Researcher: The target is a BLUF domain-containing protein from Polynucleobacter: MYQLIYVSSAVMNFARPEFMELALHTGARNVKFGITGMLVFKDGSFMQVLEGNEEIIKTLYAKIEVDPRHTLVSVIHEGEISMREYGSWAMTYFNHDTEQYDHIAYPTQVL

The starting nanobody is: QVQLQESGGGLVQAGGSLRLSCTTSGFTFDDYTLSWFRQAPGEEREFVGAILAGFDFTYYADSVKGRFTISRDNAKNTFYLQMNSLKTEDTAVYYCAARELGGGKFRKAENYDYWGQGTQVTVSS

Modelled complex:
């Protein structure tokens, strides 16, 4: 089991509709590949935690690193873990109108 | 100029609690990773924990997970290390550190640009 955490800066403004579109595509991919963790967007920055099979996570990160929707992509933690810290995939968006995080929860992954 | 200064160290009995403060100036918390490290005599600096302030995300070394908590007060330009259930092996000089968001792995002391001078924590049996 492998965990990777990265941060990045969005190239363009991600308003709520743009984030929701990203969430649909990301969620389907991660369920298919058995990836758990989270993606947070706040104030023009992303943070993502990815947990799953090491080869899958490293392959996915290589694609994420070159995605033109963000820049300044930096791995801030990675390594083997004995068990998942996240039971599913989740996406969060900081909503400045309510000053709260909006959450999109996905079904719990069977490990 | 970015500056950091620790306070709140001291002597405490095993099982006790202590709260460290890191008072900062010259930067905005939300753009930074804020961390605590510690160093026992004759050892290298050891990562204790970090907060990615912009995301309210915390991460802890396994040795302190469940016992230590990092928090912040943006209005006071201060972040904290609450240490509970202290053990004698927690005895060390504690340092706060800061790095711009992204700049490498947050567990690695060499990736931090700004450091406090340290505060001694001594846990007696």
């Amino acid at each position: 089991m492998y965990q990777l955490i990265y941060v990045s800066s969005a190239v363009m403004n991600f308003a709520r509709p743009e984030f929701m579109e990203l969430a649909l595509h990301t969620g389907a991919r991660n369920v298919k590949f058995g990836i758990t963790g989270m993606l947070v967007f706040k104030d023009g920055s992303f943070m993502q935690v990815l947990e799953g099979n090491e080869e899958i996570i490293k392959t996915l990160y290589a694609k994420i690193e070159v995605d033109p929707r963000h820049t300044l992509v930096s791995v801030i933690h990675e390594g083997e873990i004995s068990m998942r810290e996240y039971g599913s995939w989740a996406m969060t968006y900081f909503n400045h109108d309510t000053e709260q995080y909006d959450h999109i929860a996905y079904p719990t992954q069977v490990l | 100029q970015v500056q950091l200064q620790e306070s709140g160290g001291g002597l405490v009995q095993a099982g006790g609690s202590l709260r460290l403060s890191c008072t900062t100036s010259g930067f905005t918390f939300d753009d930074y990773t804020l961390s605590w490290f510690r160093q026992a005599p004759g050892e290298e600096r050891e990562f204790v924990g970090a907060i990615l302030a912009g995301f309210d995300f915390t991460y802890y070394a396994d040795s302190v997970k469940g016992r230590f908590t990092i928090s912040r007060d943006n209005a006071k330009n201060t972040f904290y290390l609450q240490m509970n259930s202290l053990k004698t092996e927690d005895t060390a000089v504690y340092y706060c550190a800061a790095r711009e968001l992204g700049g490498g792995k947050f567990r690695k002391a060499e990736n931090y640009d700004y450091w406090g001078q340290g505060t001694q924590v001594t846990v007696s049996s």

Modeller: Every structure and every effect on binding here is a computed prediction, not a measurement.

Researcher: The first mutant has G54F and K105G. In CDR2, Gly54's backbone hydrogen-bonds to target Lys42; in CDR3, Lys105 lies against target Ile76 and forms a salt bridge with Glu78. Which binds more strongly, mutant or start?

Modeller: The start is predicted to, so it stays. The mutant has no reliable placement on the target. Stripping away the side chain at 105 may cost packing, though either mutation could be responsible.

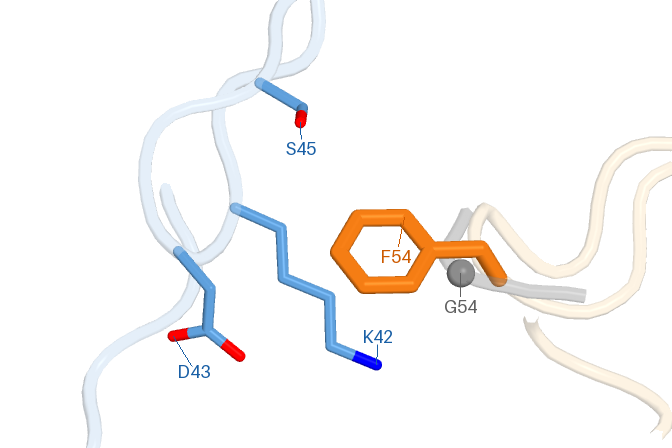
G54F beside target Lys42, Asp43 and Ser45, with the old side chain gray, the new one orange and target residues blue. Each close-up shows one of several predicted models, with close polar atoms joined by dashes; the description keeps to bonds found in a majority of the models.

Researcher: In CDR2, Leu52 touches target Met47 and Ile76, and Phe57 touches Ile5, Met47 and Val49. True or false: L52I with F57V strengthens binding.

Modeller: False; predicted binding weakens, and the pose is uncertain. Valine may be too short to cover that hydrophobic patch on the target's strands.

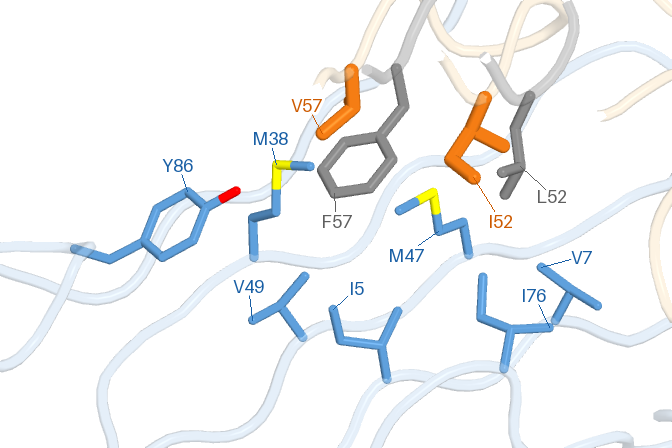
L52I and F57V near target Ile5, Met47, Val49 and Ile76.

Researcher: How does L52F with Y59N bind? Besides changing Leu52, it replaces a CDR2 tyrosine that packs against and hydrogen-bonds to target His77.

Modeller: More weakly than the start, by prediction. Its contacts are unresolved, but asparagine probably cannot match tyrosine's reach, and phenylalanine may crowd position 52.

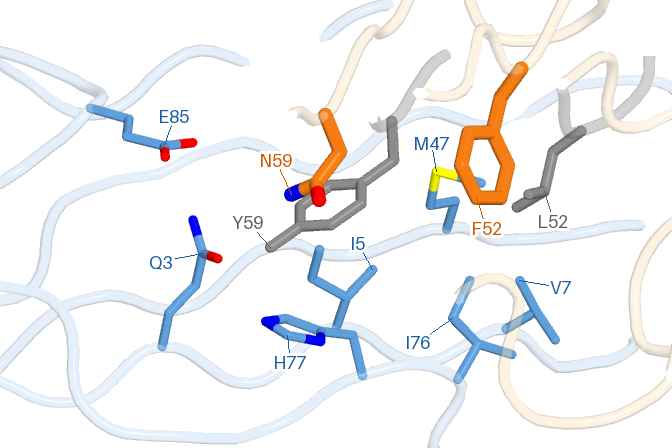
L52F and Y59N near target Met47, Ile76 and His77.

Researcher: Does F57P with F106V give the target a stronger partner? Phe57 covers the hydrophobic patch, while CDR3's Phe106 touches target Ile76 and His77 and pairs backbones with Ile76.

Modeller: No, a far weaker one is predicted, with no dependable pose. Proline removes the ring and constrains the backbone, which may distort CDR2.

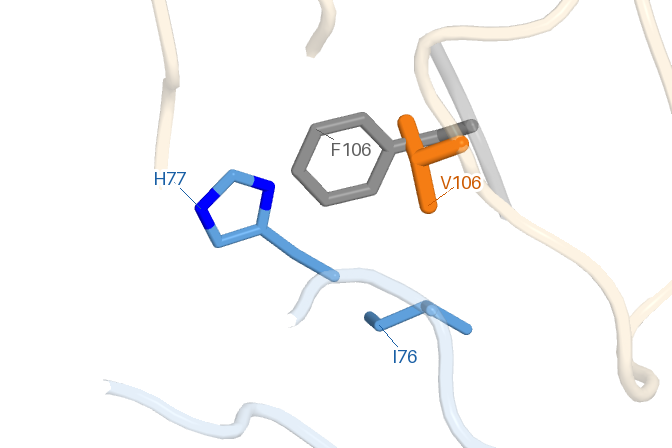
F106V laid onto the earlier design's pose, beside target Ile76 and His77.

Researcher: Would D56I with K105I be a step backward? CDR2's Asp56 hydrogen-bonds to target Tyr101, and Lys105 pairs with target Glu78.

Modeller: Yes, modelled binding worsens sharply, and no clear arrangement emerges. Isoleucine can make neither polar interaction, but which change matters is unknown.

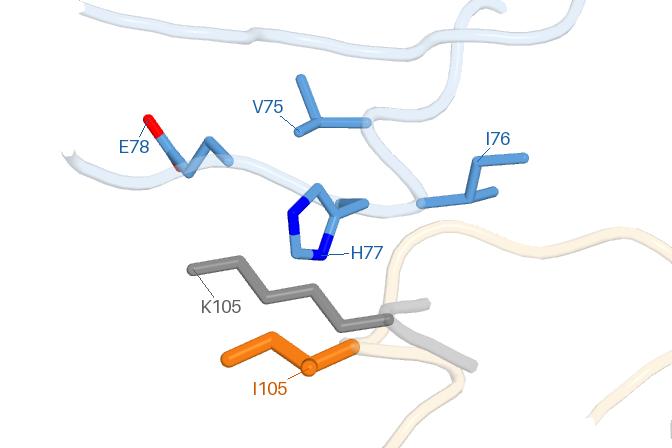
K105I laid onto the earlier design's pose, beside target Val75 through Glu78.

Researcher: G54R with K105L changes the glycine bonded to target Lys42 and the lysine paired with Glu78. How does it rank against the start?

Modeller: It is predicted to bind far more strongly and becomes the best design so far. Arg54 keeps the backbone bond, packs against target Lys42 and hydrogen-bonds to Asp43's backbone. Leu105 lies across target Val75, Ile76 and His77. Together these gains seem to outweigh losing the salt bridge and Asp56's bond to target Tyr101. Both mutations carry forward.

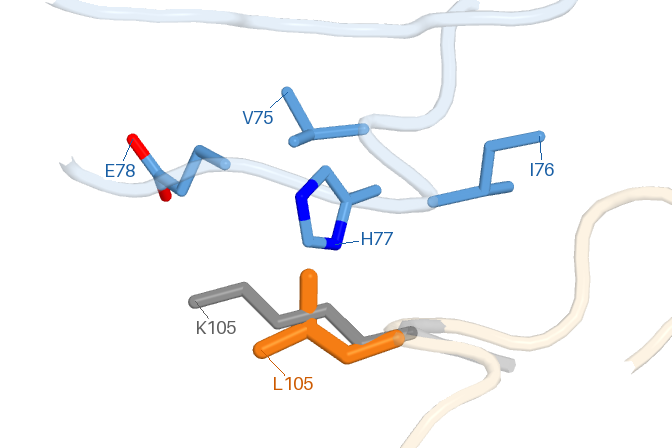
K105L beside target Val75, Ile76, His77 and Glu78.

Researcher: CDR2's Phe55 now nestles among target Val40, Lys42, Ser45, Phe46 and Met47, its backbone bonding to Tyr101. CDR3's Gly102 bonds through its backbone to target Ser74. True or false: F55V with G102L strengthens binding.

Modeller: False; computed binding is much weaker, without a trustworthy pose. Valine probably cannot fill the ring's space, and leucine may hinder a turn that glycine allows.

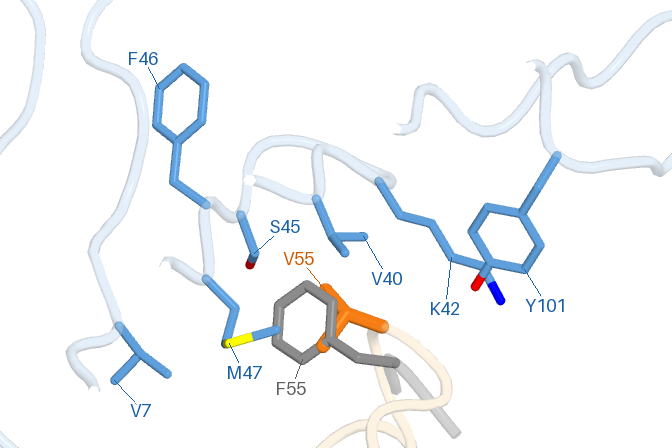
F55V among target Val40, Lys42, Ser45, Phe46 and Met47.

Researcher: Describe binding with R54F and F57Y, which replace the arginine on target Lys42 and Asp43 and the ring over Ile5, Met47 and Val49.

Modeller: It is predicted to be far weaker than in the best design so far. Tyr57 covers the same patch, and Phe54 touches target Lys42, Asp43 and Ser45 but lacks the bond to Asp43. Binder Leu52 loses target Met47, and binder Leu101 loses target Val7. The missing bond, or a hydroxyl in a hydrophobic spot, could contribute.

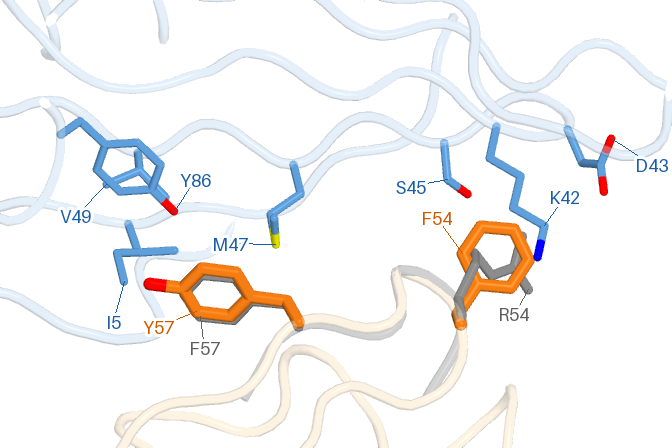
R54F and F57Y near target Lys42, Asp43, Ile5, Met47 and Val49.

Researcher: Does L52R with L105M make a stronger partner? Leu52 meets target Met47 and Ile76, and Leu105 covers target Val75 through His77.

Modeller: No, a much weaker one in the prediction, which cannot place it reliably. Arginine's charge is plausibly unwelcome between hydrophobic side chains, though the methionine may share the blame.

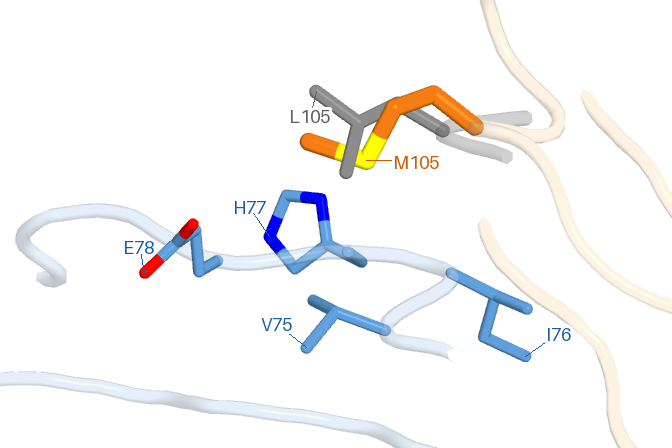
L105M beside target Val75 through Glu78.

Researcher: Would F106S with R107E in CDR3 be a step backward? Phe106 rests on target Ile76 and His77, while Arg107 only grazes His77.

Modeller: No, the prediction is more like standing still, and neither is kept. Ser106 retains the backbone pairing with target Ile76, and Glu107 packs against and hydrogen-bonds to His77. Binder Tyr59 shifts its bond from target His77 to Ile76's backbone, and binder Gly104 bonds to target Ser74. These contacts may offset the lost ring.

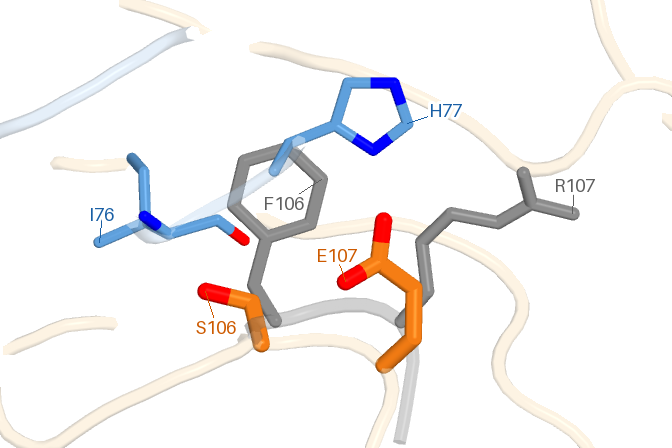
F106S and R107E beside target Ile76 and His77.

Researcher: Rank D56E with E100R against the best design so far. Asp56 now just brushes target Tyr101, and CDR3's Glu100 has no steady target contact.

Modeller: The mutant is predicted to be stronger, so both mutations join the best design so far. Glu56 packs against target Tyr101, perhaps thanks to its extra length, and binder Asp30 gains a salt bridge with target Lys42. Binder Leu52 loses its packing, and Arg54 its backbone bond to target Lys42. Arg100 makes no steady contact, so any contribution is presumably indirect.

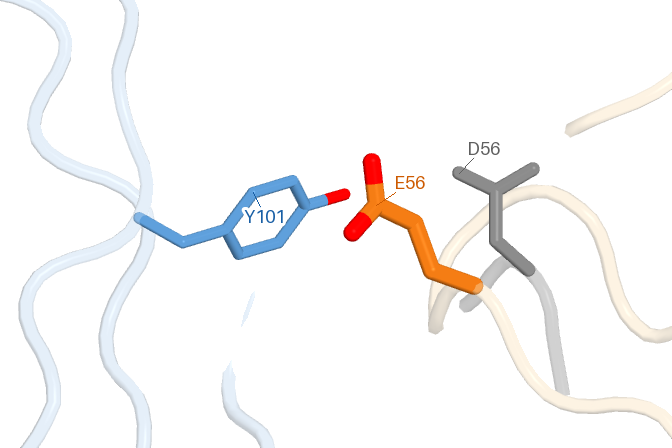
D56E beside target Tyr101.

Researcher: Phe57 still covers target Ile5, Met47 and Val49, and CDR3's Arg99 skims target Ile76. True or false: F57H with R99Y strengthens binding.

Modeller: False; expected binding weakens. His57 packs only against target Met47, and Tyr99 has no steady contact. Binder Leu52 regains target Ile76, but Arg54 loses its bond to target Asp43, and Glu56 its packing. A smaller, more polar ring probably covers the patch less well.

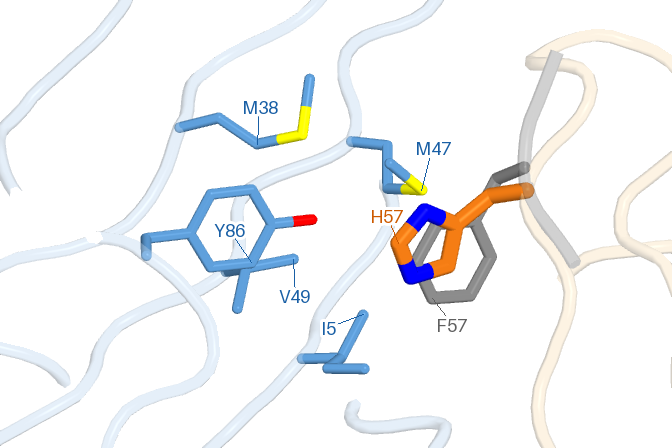
F57H near target Ile5, Met47 and Val49.

Researcher: How does R54W with Y59L compare? Arg54 engages target Lys42, Asp43 and Tyr101, and Tyr59 holds target His77.

Modeller: It is modelled to bind far more weakly, with no settled pose. Losing the side-chain hydrogen bonds of both arginine and tyrosine is a plausible cause.

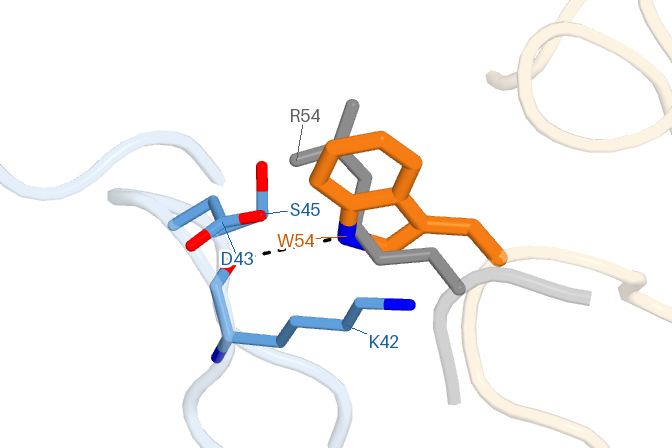
R54W beside target Lys42, Asp43 and Ser45.

Researcher: Does D30Q with L52F give a stronger partner? CDR1's Asp30 pairs with target Lys42 but sits near the like-charged Asp43. Leu52 now only grazes target Val7, Met47 and Ile76.

Modeller: No, the predicted partner is far weaker, and its contacts are uncertain. Glutamine would remove the salt bridge along with any repulsion, and phenylalanine may again be too bulky at 52.

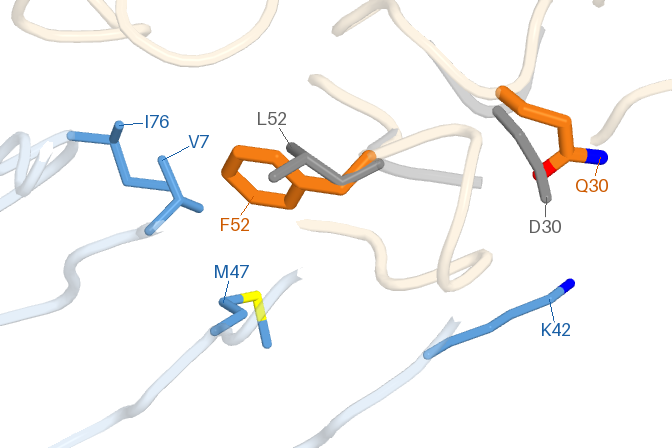
D30Q and L52F laid onto the earlier design's pose, near target Val7, Lys42, Met47 and Ile76.

Researcher: Would A53L with G104Y be a step backward? CDR2's Ala53 lightly touches target Tyr101, and CDR3's Gly104 skims target Ser74 through Ile76.

Modeller: Yes, computed binding worsens greatly. Leu53 finds no steady contact, Tyr104 only brushes target Val75, and binder Arg54 and Glu56 lose their packing. The added bulk may push the loops out of position.

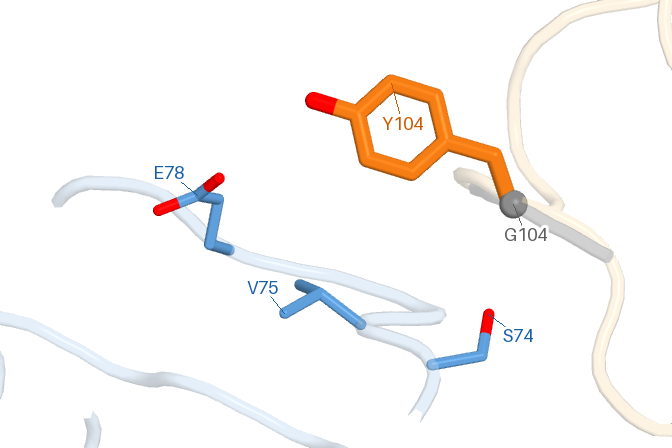
G104Y near target Ser74, Val75 and Glu78.

Researcher: R54E with F106Y changes the arginine at target Lys42 and Asp43 and the ring on target Ile76 and His77. Which is stronger, this or the best design so far?

Modeller: The best design so far, by a wide predicted margin. The mutant cannot be placed with confidence. Glutamate cannot donate arginine's hydrogen bond and may repel target Asp43.

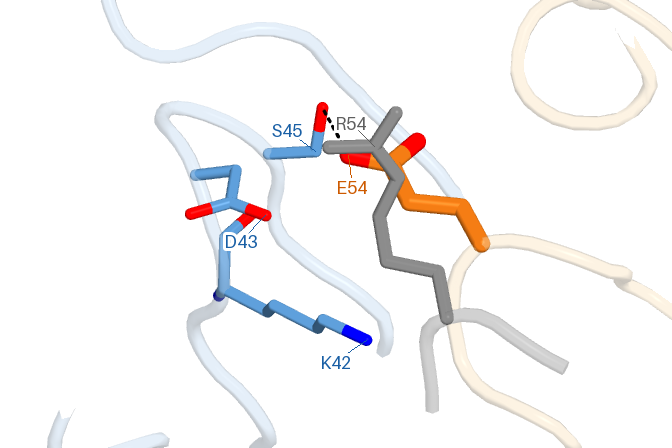
R54E beside target Lys42, Asp43 and Ser45.

Researcher: Gly102 now sits lightly against target Val7 and Ser74, and Arg107 against target His77 and Glu78. True or false: G102N with R107P strengthens binding.

Modeller: False; predicted binding falls steeply. Asn102 bonds to target Ser9, and binder Leu52 and Arg54 gain contacts. However, Glu56 loses target Tyr101, Tyr59 its bond to target His77, and Leu105 its packing against target Val75. Removing glycine and adding proline may reshape CDR3.

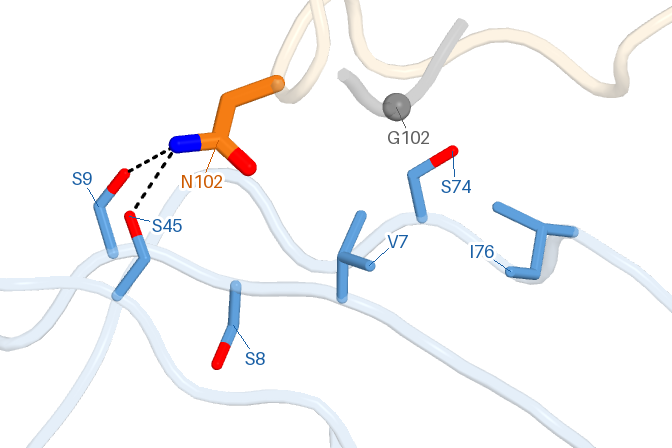
G102N near target Val7, Ser9 and Ser74.

Researcher: How does D30F with F57E bind? It replaces the aspartate paired with target Lys42 and the ring over target Ile5, Met47 and Val49.

Modeller: Far more weakly, by prediction, and without a clear pose. It gives up the salt bridge and probably pays for setting a charge against a hydrophobic surface.

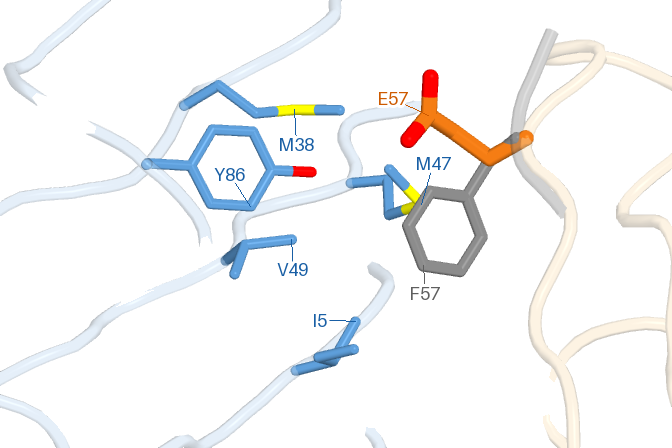
F57E laid onto the earlier design's pose, near target Ile5, Met47 and Val49.

Researcher: Which design is best overall?

Modeller: The one carrying G54R, D56E, E100R and K105L. Its interface is confidently modelled, and it is predicted to bind far more strongly than the start: QVQLQESGGGLVQAGGSLRLSCTTSGFTFDDYTLSWFRQAPGEEREFVGAILARFEFTYYADSVKGRFTISRDNAKNTFYLQMNSLKTEDTAVYYCAARRLGGGLFRKAENYDYWGQGTQVTVSS

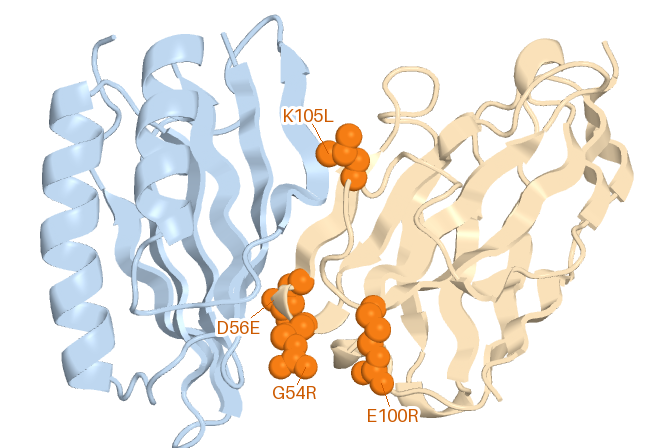
The final complex, with the target pale blue, the binder pale orange and side chains that differ from the start as orange spheres.

Researcher: What does this target want from a binder?

Modeller: The predictions favor hydrophobic cover for its strands: Phe55 on target Val40, Phe46 and Met47, Phe57 on target Ile5, Met47 and Val49, and Leu105 on target Val75 through His77. Binder position 106 pairs backbones with target Ile76, and its ring appears dispensable when Glu107 accompanies the change.

Around that core, they favor Arg54 reaching target Asp43's backbone, Glu56 against target Tyr101, Tyr59 bonding to target His77, and salt bridges from Asp30 and framework Lys65 to target Lys42 and Glu85, respectively.

Because the mutations come in pairs, individual preferences are inferences. Still, the predictions argue against shrinking the binder's Phe55 or Tyr59, smaller or more polar residues at 57, aromatic or acidic ones at 54, and extra bulk at 52, 53, 102 or 104.